# Interface mutations in a minibinder against a Tat pathway signal protein

The starting design is a 77-residue minibinder that rests two helices against a Tat pathway signal protein from Alphaproteobacteria.

Target sequence: MTNSTRRSTLVLSAATIGAAALSPLLAPQRAQAAEGKGEGKGEAAGEPLVAELTNVVLPIARNGALVNYVFVTLKIRMTDLNAATYVREQHFFVRDGITRATGRNPIPEGKGPNTYDSAAIVRVVTQAVTAMKPGLRVARVSLEQVAFMRR

Starting design: DEELIQRLLGVFRRAEAKSGLMAQYIAYAAKSFFNTFLQHHDTPENRRRIRAGVTPLLEHPDATVREVAREMLARLD

Structure prediction before any mutation:
């Protein structure tokens, strides 16, 4: 079930079976203005449990060597509102944690060109969030607006 | 606030210390932090500190890192 989603619109959280409802094919774009401003700030009126990190860069490795990197928007769904608020307020540290972790252990390439191991992304993001406060629980990690630097 | 800018400046130093695709990746991560930081903490003092942290990347061996540095400095003008 964890085979990577093939297309950017189908790049869904590999952590959940129901992630198909999160297809980013323009459906969740009602908040494109809010997405750019939701980091570190208050309530996303439409997605209260989701902390959004825009313009996250993830390095992609094949056989231990960097071969690409990808820009994504991360949608981090928390289990309760206080947790989501905390992650939004601490988004700089989440970003820094992700960058440090993936600099050490880049995301494995998936099968085929311009793919990635979605489970690895979910794991790294979850670890970066819980490292800030161990009681935090991540319900789902989804990727949107996926753009590879190399084709 | 002070911890946040120190983290940002730290990312610039990490980009400076690396080469190849790793440096490019970190430089883009630094630009992302930089853009978000300015949305919420844009002051003349913070701009000065960021400019000082980015300036060394203009001498980086990697052309992409230099270009990203120029983009950030242009935003500070």
């Amino acid at each position: 079930m964890t085979n990577s989603t093939r297309r950017s619109t189908l790049v869904l959280s590999a952590a959940t079976i129901g992630a198909a409802a999160l297809s980013p094919l323009l459906a969740p774009q009602r908040a494109q203005a809010a997405e750019g401003k939701g980091e570190g700030k208050g309530e996303a009126a439409g997605e209260p449990l989701v902390a959004e990190l825009t313009n996250v860069v993830l390095p992609i490795a094949r056989n231990g060597a960097l071969v690409n990197y990808v820009f994504v928007t991360l949608k981090i769904r928390m289990t309760d509102l206080n947790a989501a608020t905390y992650v939004r307020e601490q988004h700089f540290f989440v970003r820094d944690g992700i960058t440090r972790a993936t600099g050490r252990n880049p995301i494995p390439e998936g099968k085929g060109p311009n793919t990635y191991d979605s489970a690895a992304i979910v794991r790294v993001v979850t670890q970066a969030v819980t490292a800030m406060k161990p009681g935090l629980r991540v319900a789902r990690v989804s990727l949107e607006q996926v753009a590879f630097m190399r084709r | 606030d002070e911890e946040l800018i120190q983290r940002l400046l730290g990312v610039f130093r990490r980009a400076e210390a690396k080469s190849g695709l790793m440096a490019q990746y970190i430089a883009y991560a630094a630009k992302s932090f930089f853009n978000t930081f300015l949305q919420h903490h844009d002051t003349p003092e913070n701009r000065r500190r960021i400019r000082a942290g980015v300036t060394p990347l203009l001498e980086h061996p990697d052309a992409t890192v230099r270009e990203v540095a120029r983009e950030m400095l242009a935003r500070l003008d």

The binder's first helix lies along target Phe92, Phe93, Asp96 and Arg100. Its second runs from a largely hydrophobic strand surface, around target Val57, Leu66 and Tyr69, to Phe92. All structures and binding outcomes here are computed, not measured. Each step mutates the parent sequence, meaning the best design so far.

## Step 1: Y25L

Leucine replaces binder Tyr25, which contacts target Val57, Leu58, Pro59 and Tyr69 and hydrogen-bonds to Thr102 and the Thr99 backbone. Predicted affinity falls sharply, and no reliable binding mode emerges. Leucine's branched shape may fit this site poorly.

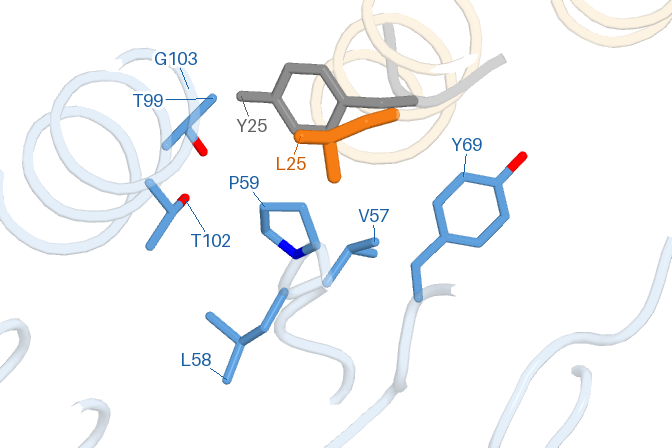
Y25L, with the old side chain gray, the new one orange, and target residues including Tyr69 and Thr102 blue. Dashes in these pictures mark polar contacts in a single prediction; some don't hold up in repeat predictions, and the text doesn't count them.

## Step 2: L21K

Binder Leu21, lying against target Leu66, Val67 and Arg150, becomes lysine. The variant ranks worse and cannot be placed with confidence. A positive charge probably suits neither the hydrophobic pair nor the arginine.

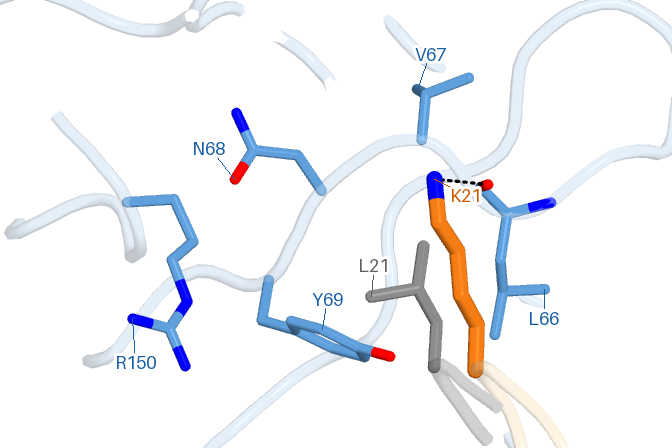
L21K beside target Leu66, Val67 and Arg150.

## Step 3: T36D

Aspartate replaces binder Thr36, which touches target Phe92. Predicted affinity rises substantially, and T36D enters the parent sequence. Asp36 hydrogen-bonds to target His91 and forms a salt bridge with Arg95. The binder shifts, bringing its Phe33 against target Thr99 while its Arg14 loses a salt bridge to Asp96. The benefit could come from the new polar contacts, the altered seating or both.

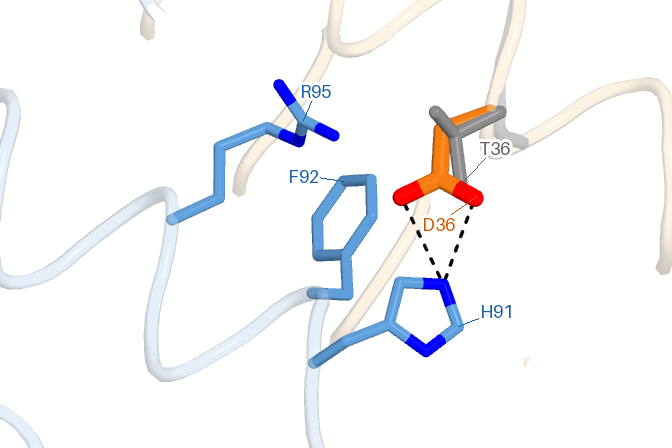
T36D near target His91, Phe92 and Arg95, with the old binder laid onto the new pose.

## Step 4: Y25A

Binder Tyr25, still spanning the target's strand surface, Thr99 and Thr102, is cut back to alanine. This is predicted to strengthen binding greatly and is carried forward. Ala25 touches only target Tyr69, but the binder resettles: its Met22 reaches Pro59, and its Arg14 regains the Asp96 salt bridge. A very small side chain may let the helix seat better, outweighing the lost hydrogen bonds.

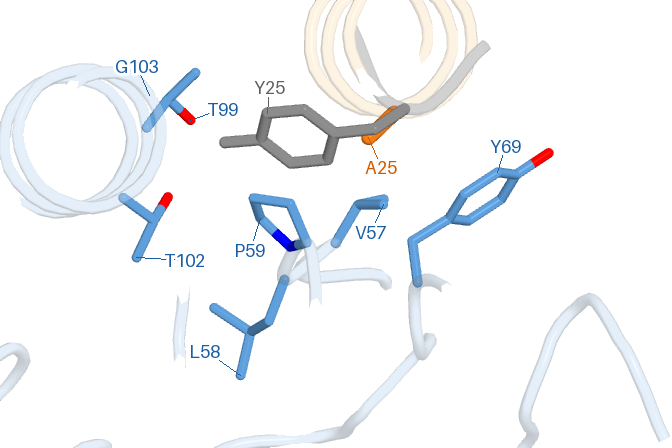
Y25A among target Val57, Pro59, Tyr69 and Thr102.

## Step 5: M22N+K31R

Binder Met22, nestled against target Pro59, Leu66 and Gly103, becomes asparagine, while Lys31, which has no steady partner, becomes arginine. The pair ranks far worse, with no dependable pose. Lost hydrophobic contact at position 22 is a plausible cause, although the two effects are not separated.

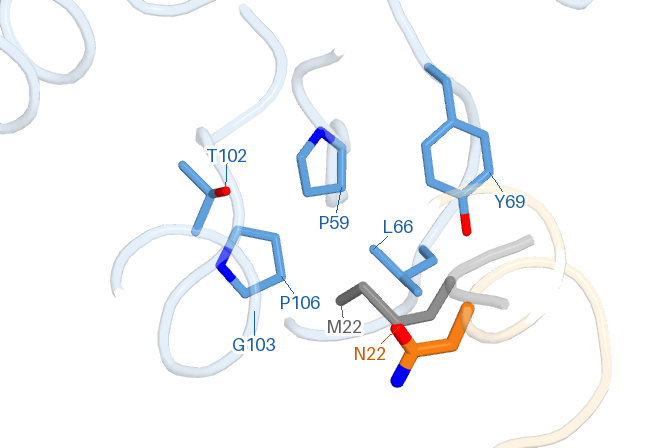
M22N near target Pro59, Leu66 and Gly103.

## Step 6: M22I+A25L

Isoleucine replaces binder Met22 at the same patch, and leucine replaces Ala25 beside target Tyr69. Predicted affinity decreases steeply, leaving the binder's placement uncertain. Leucine may again fit badly at position 25, but isoleucine could also contribute.

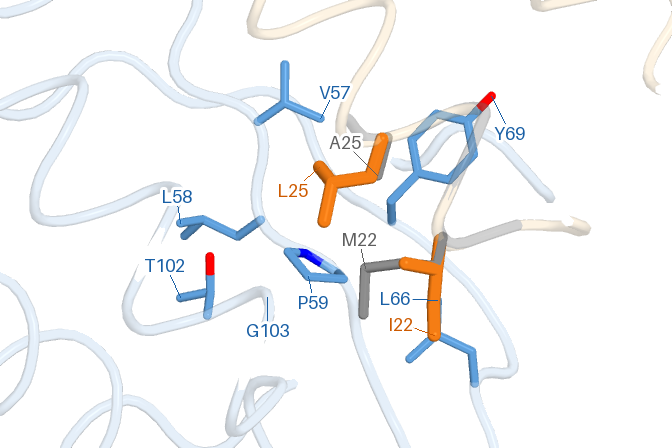
M22I+A25L laid onto the earlier design's pose, near target Pro59, Leu66 and Tyr69.

## Step 7: L21F

Binder Leu21, now contacting target Leu66, Val67, Tyr69 and Arg150, becomes phenylalanine. The mutation is predicted to weaken binding greatly and yields no convincing complex. Hydrophobicity alone seems insufficient here, and the rigid ring may be too bulky.

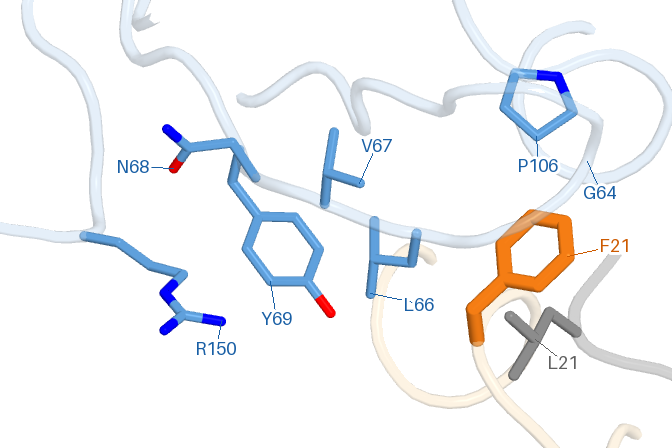
L21F beside target Leu66, Val67, Tyr69 and Arg150.

## Step 8: R14W

Tryptophan replaces binder Arg14, which pairs with target Asp96 but also lies against the like-charged Arg100. The ranking is essentially unchanged, so the parent sequence keeps arginine. In a shifted pose, Trp14 rests on target Thr99, Arg100 and Gly103. New packing and relief from charge repulsion may offset the lost salt bridge.

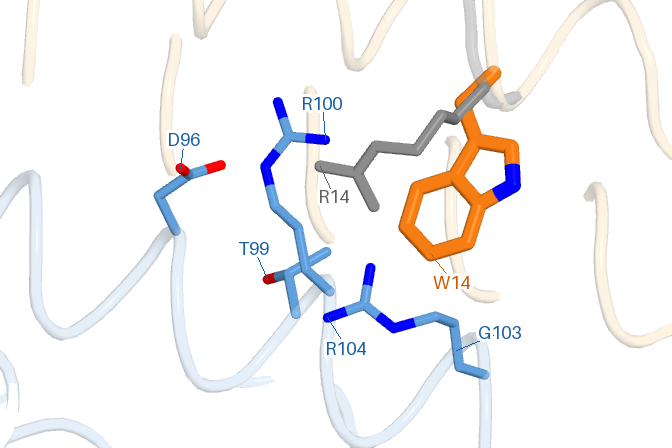
R14W near target Asp96, Thr99, Arg100 and Gly103.

## Step 9: M22Q

Binder Met22, in its patch of target Pro59, Leu66 and Gly103, becomes glutamine. Predicted affinity falls by a wide margin. The binder moves, and Gln22 retains only Leu66. Because glutamine is about as long as methionine, the loss suggests that this patch needs a nonpolar side chain.

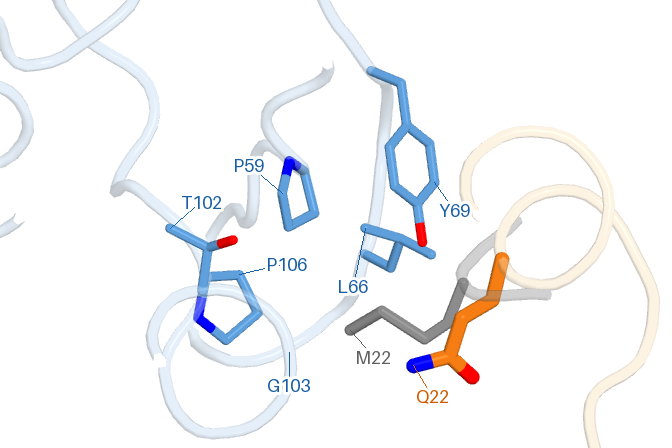
M22Q beside target Pro59, Leu66 and Gly103.

## Step 10: R14P

Proline replaces binder Arg14, the partner of target Asp96. The variant ranks far worse and lacks a trustworthy pose. Since tryptophan gives up the same salt bridge at no evident cost, proline probably acts by distorting the first helix.

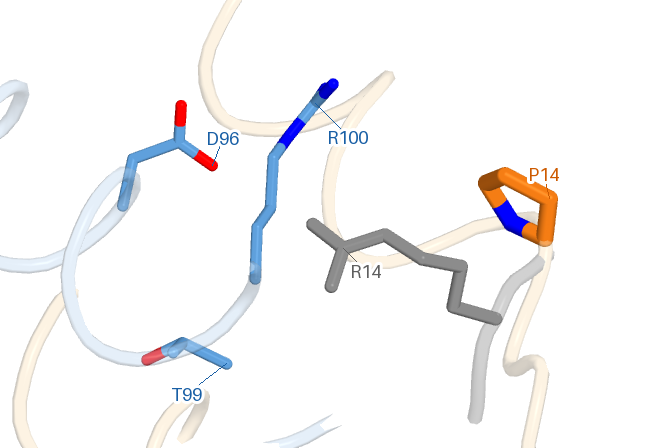
R14P near target Asp96, Thr99 and Arg100.

## Step 11: Q24A+K31W

Binder Gln24, hydrogen-bonded to target Tyr69, becomes alanine, and the unengaged Lys31 becomes tryptophan. Together they are predicted to weaken binding severely. Ala24 still touches Tyr69 but loses the hydrogen bond, while Trp31 meets target Gly18, outside the main site. Either mutation could be responsible.

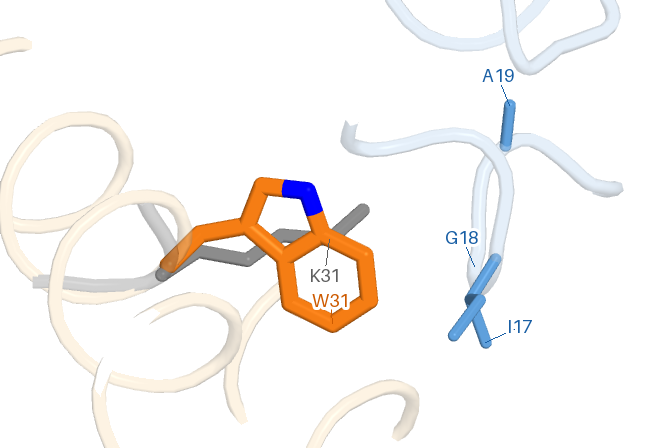
K31W near target Ile17, Gly18 and Ala19, with the old binder laid onto the new pose.

## Step 12: R7F

Phenylalanine replaces binder Arg7, which lies on target Phe93 and forms a salt bridge with Asp96, close to Arg100. Predicted affinity decreases sharply, and the binding mode is unresolved. Arginine likely suits this spot by offering both a hydrocarbon stem for Phe93 and a charge for Asp96.

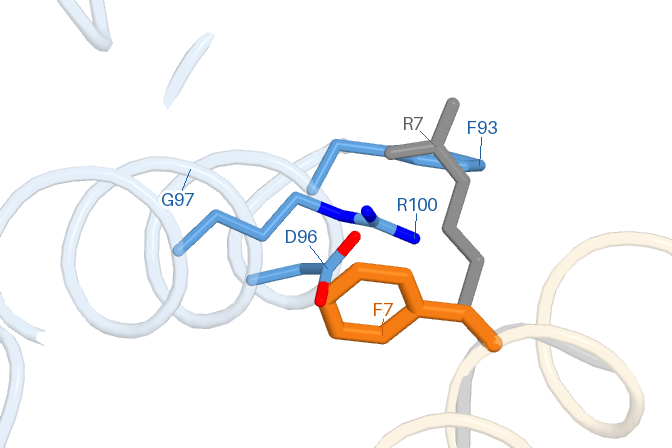
R7F laid onto the earlier design's pose, near target Phe93, Asp96 and Arg100.

## Step 13: L4I+H40E

Binder Leu4, against target Phe92 and Phe93, becomes isoleucine, and His40, which only grazes Phe92, becomes glutamate. The pair ranks better, and both join the parent sequence. Ile4 keeps both aromatic partners, while Glu40 hydrogen-bonds to target His91 and leans on Phe92. A shift also brings binder His41 onto Phe92. These added contacts may explain the gain, but neither mutation is tested alone.

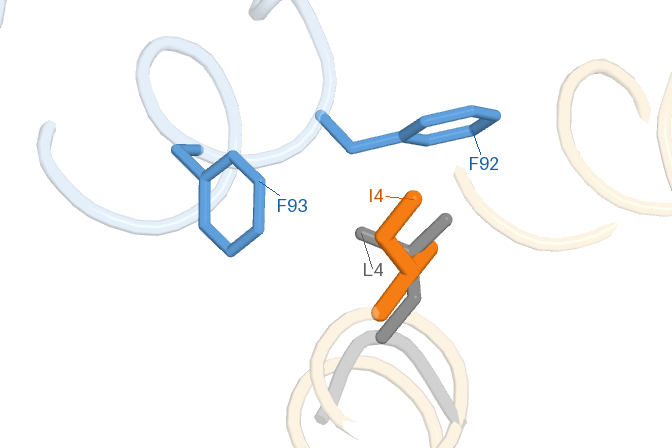
L4I beside target Phe92 and Phe93.

## Step 14: I4M

Methionine replaces binder Ile4 against target Phe92 and Phe93. Predicted affinity decreases. Met4 touches both rings, but the pose changes: binder Phe33 reaches target Asp96, and Glu40 loses its hydrogen bond to His91. Shape at position 4 may thus influence how the other helix sits.

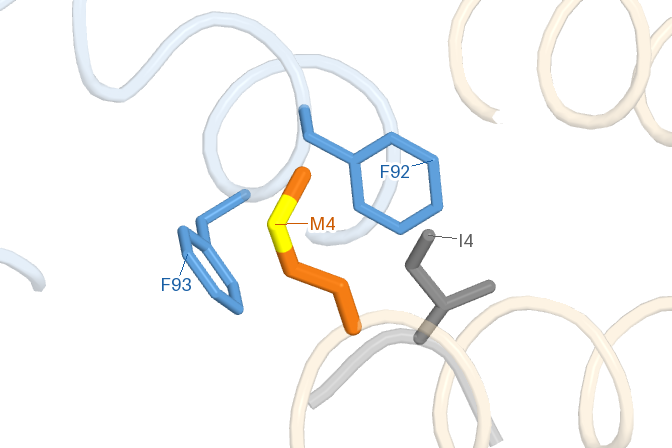
I4M beside target Phe92 and Phe93.

## Step 15: F33V

Binder Phe33, which contacts target Phe92 and Arg95, becomes valine. The variant ranks worse. Val33 keeps the same partners, so the contacts alone do not explain this, though a smaller side chain may cover them less fully.

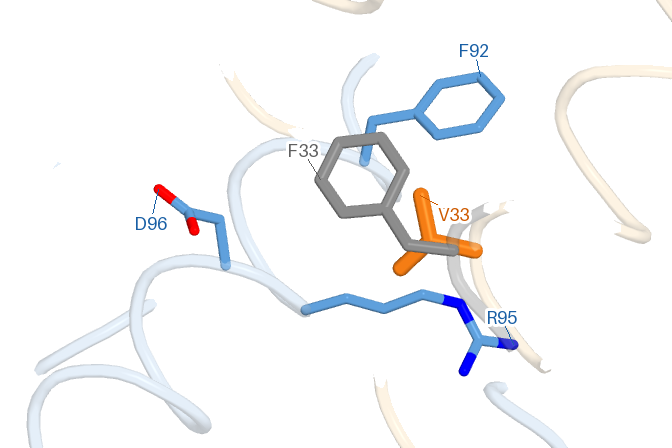
F33V near target Phe92, Arg95 and Asp96.

## Step 16: M22L

Leucine replaces binder Met22 against target Pro59, Leu66 and Gly103. Predicted affinity holds about level, and methionine stays. Leu22 keeps Pro59 and Leu66 but not Gly103, suggesting that nonpolar contact with the first two matters most.

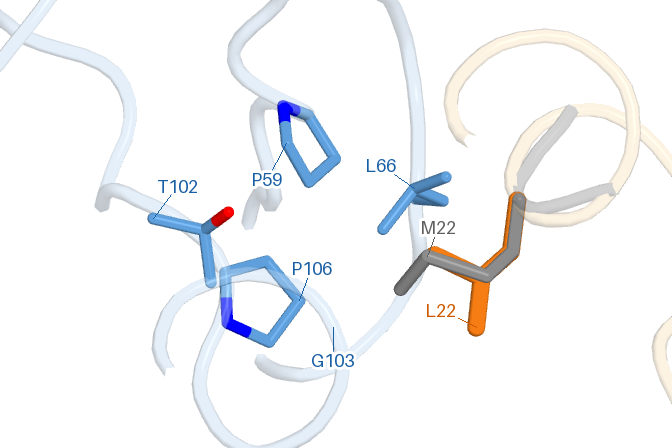
M22L beside target Pro59, Leu66 and Gly103.

## Step 17: D36P

Binder Asp36, which touches target Phe92 and pairs with Arg95, becomes proline. The ranking hardly moves, and aspartate is retained. In a shifted pose, Pro36 contacts target Glu39 and Phe92, while binder His41 leaves Phe92. The salt bridge appears dispensable in this parent sequence, and proline may be easier to accommodate toward the end of a helix.

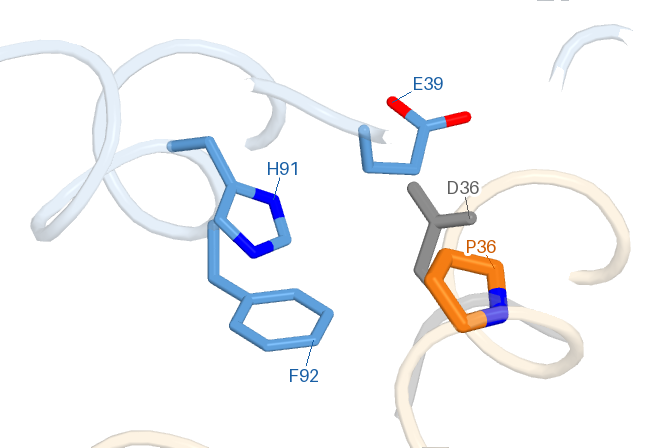
D36P near target Glu39, His91 and Phe92, with the old binder laid onto the new pose.

## Step 18: L21F

Phenylalanine again replaces binder Leu21, which in this parent sequence touches target Leu66, Val67 and Tyr69. Predicted affinity falls steeply. Phe21 keeps Leu66 and Val67 but trades Tyr69 for target Arg151, consistent with a ring that fits the strand surface less well than leucine.

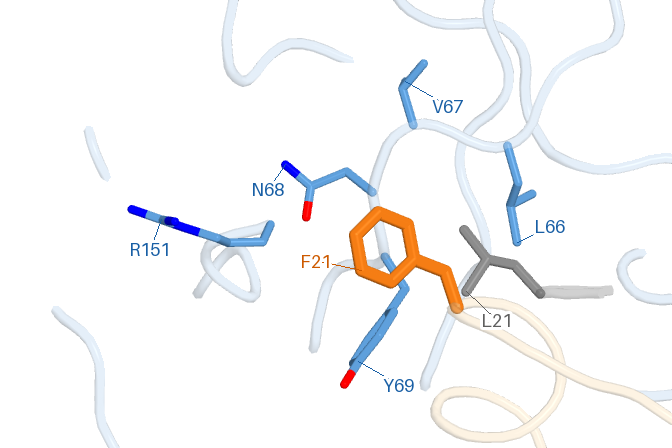
L21F beside target Leu66, Val67, Tyr69 and Arg151.

## Step 19: D36V

Valine replaces binder Asp36, next to target Phe92 and Arg95. Predicted affinity is about the same, so the parent sequence stands. The binder shifts, and Val36 contacts target Glu39 and Phe92. Packing may compensate for the missing salt bridge, perhaps helped by binder Glu40 nearby.

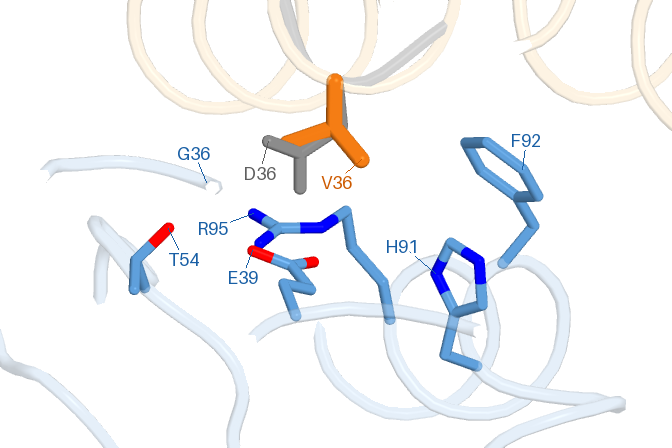
D36V near target Glu39, Phe92 and Arg95, with the old binder laid onto the new pose.

## The best design and what the predictions favor

The best design carries L4I+Y25A+T36D+H40E. It ranks far better than the start, and its interface is predicted with confidence.

Final sequence: DEEIIQRLLGVFRRAEAKSGLMAQAIAYAAKSFFNDFLQEHDTPENRRRIRAGVTPLLEHPDATVREVAREMLARLD

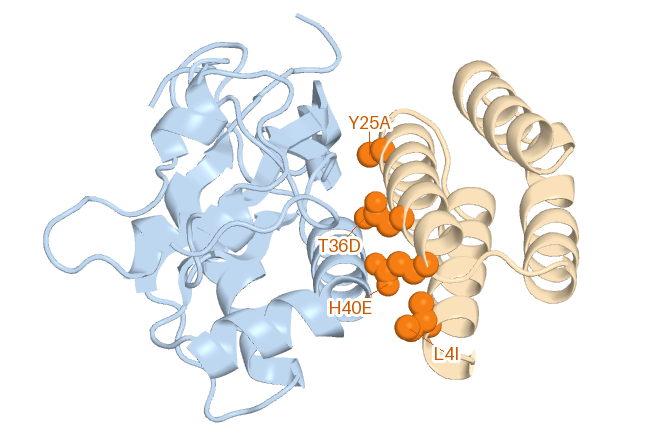
The final complex, with the target pale blue, the binder pale orange, and side chains that differ from the start as orange spheres.

Against the target's strand surface, the predictions favor nonpolar side chains of the appropriate size: leucine at binder position 21, methionine or leucine at 22, and alanine at 25. Binder Gln24 hydrogen-bonds to target Tyr69, and Tyr28 covers Val57, Tyr69 and Phe71, although neither is varied alone.

Along the target's helix, they favor hydrophobic cover for Phe92 and Phe93, with isoleucine over methionine at binder position 4 and phenylalanine over valine at 33. Arginine at 7 pairs with target Asp96, and glutamate at 40, favored together with Ile4, reaches target His91. Two binder positions are more permissive: 14 accepts arginine or tryptophan, and at 36 aspartate far outranks threonine, yet valine and proline match it in the best design.

The predictions argue against lysine or phenylalanine at binder position 21, polar side chains at 22, leucine or tyrosine at 25, phenylalanine at 7, and proline at 14.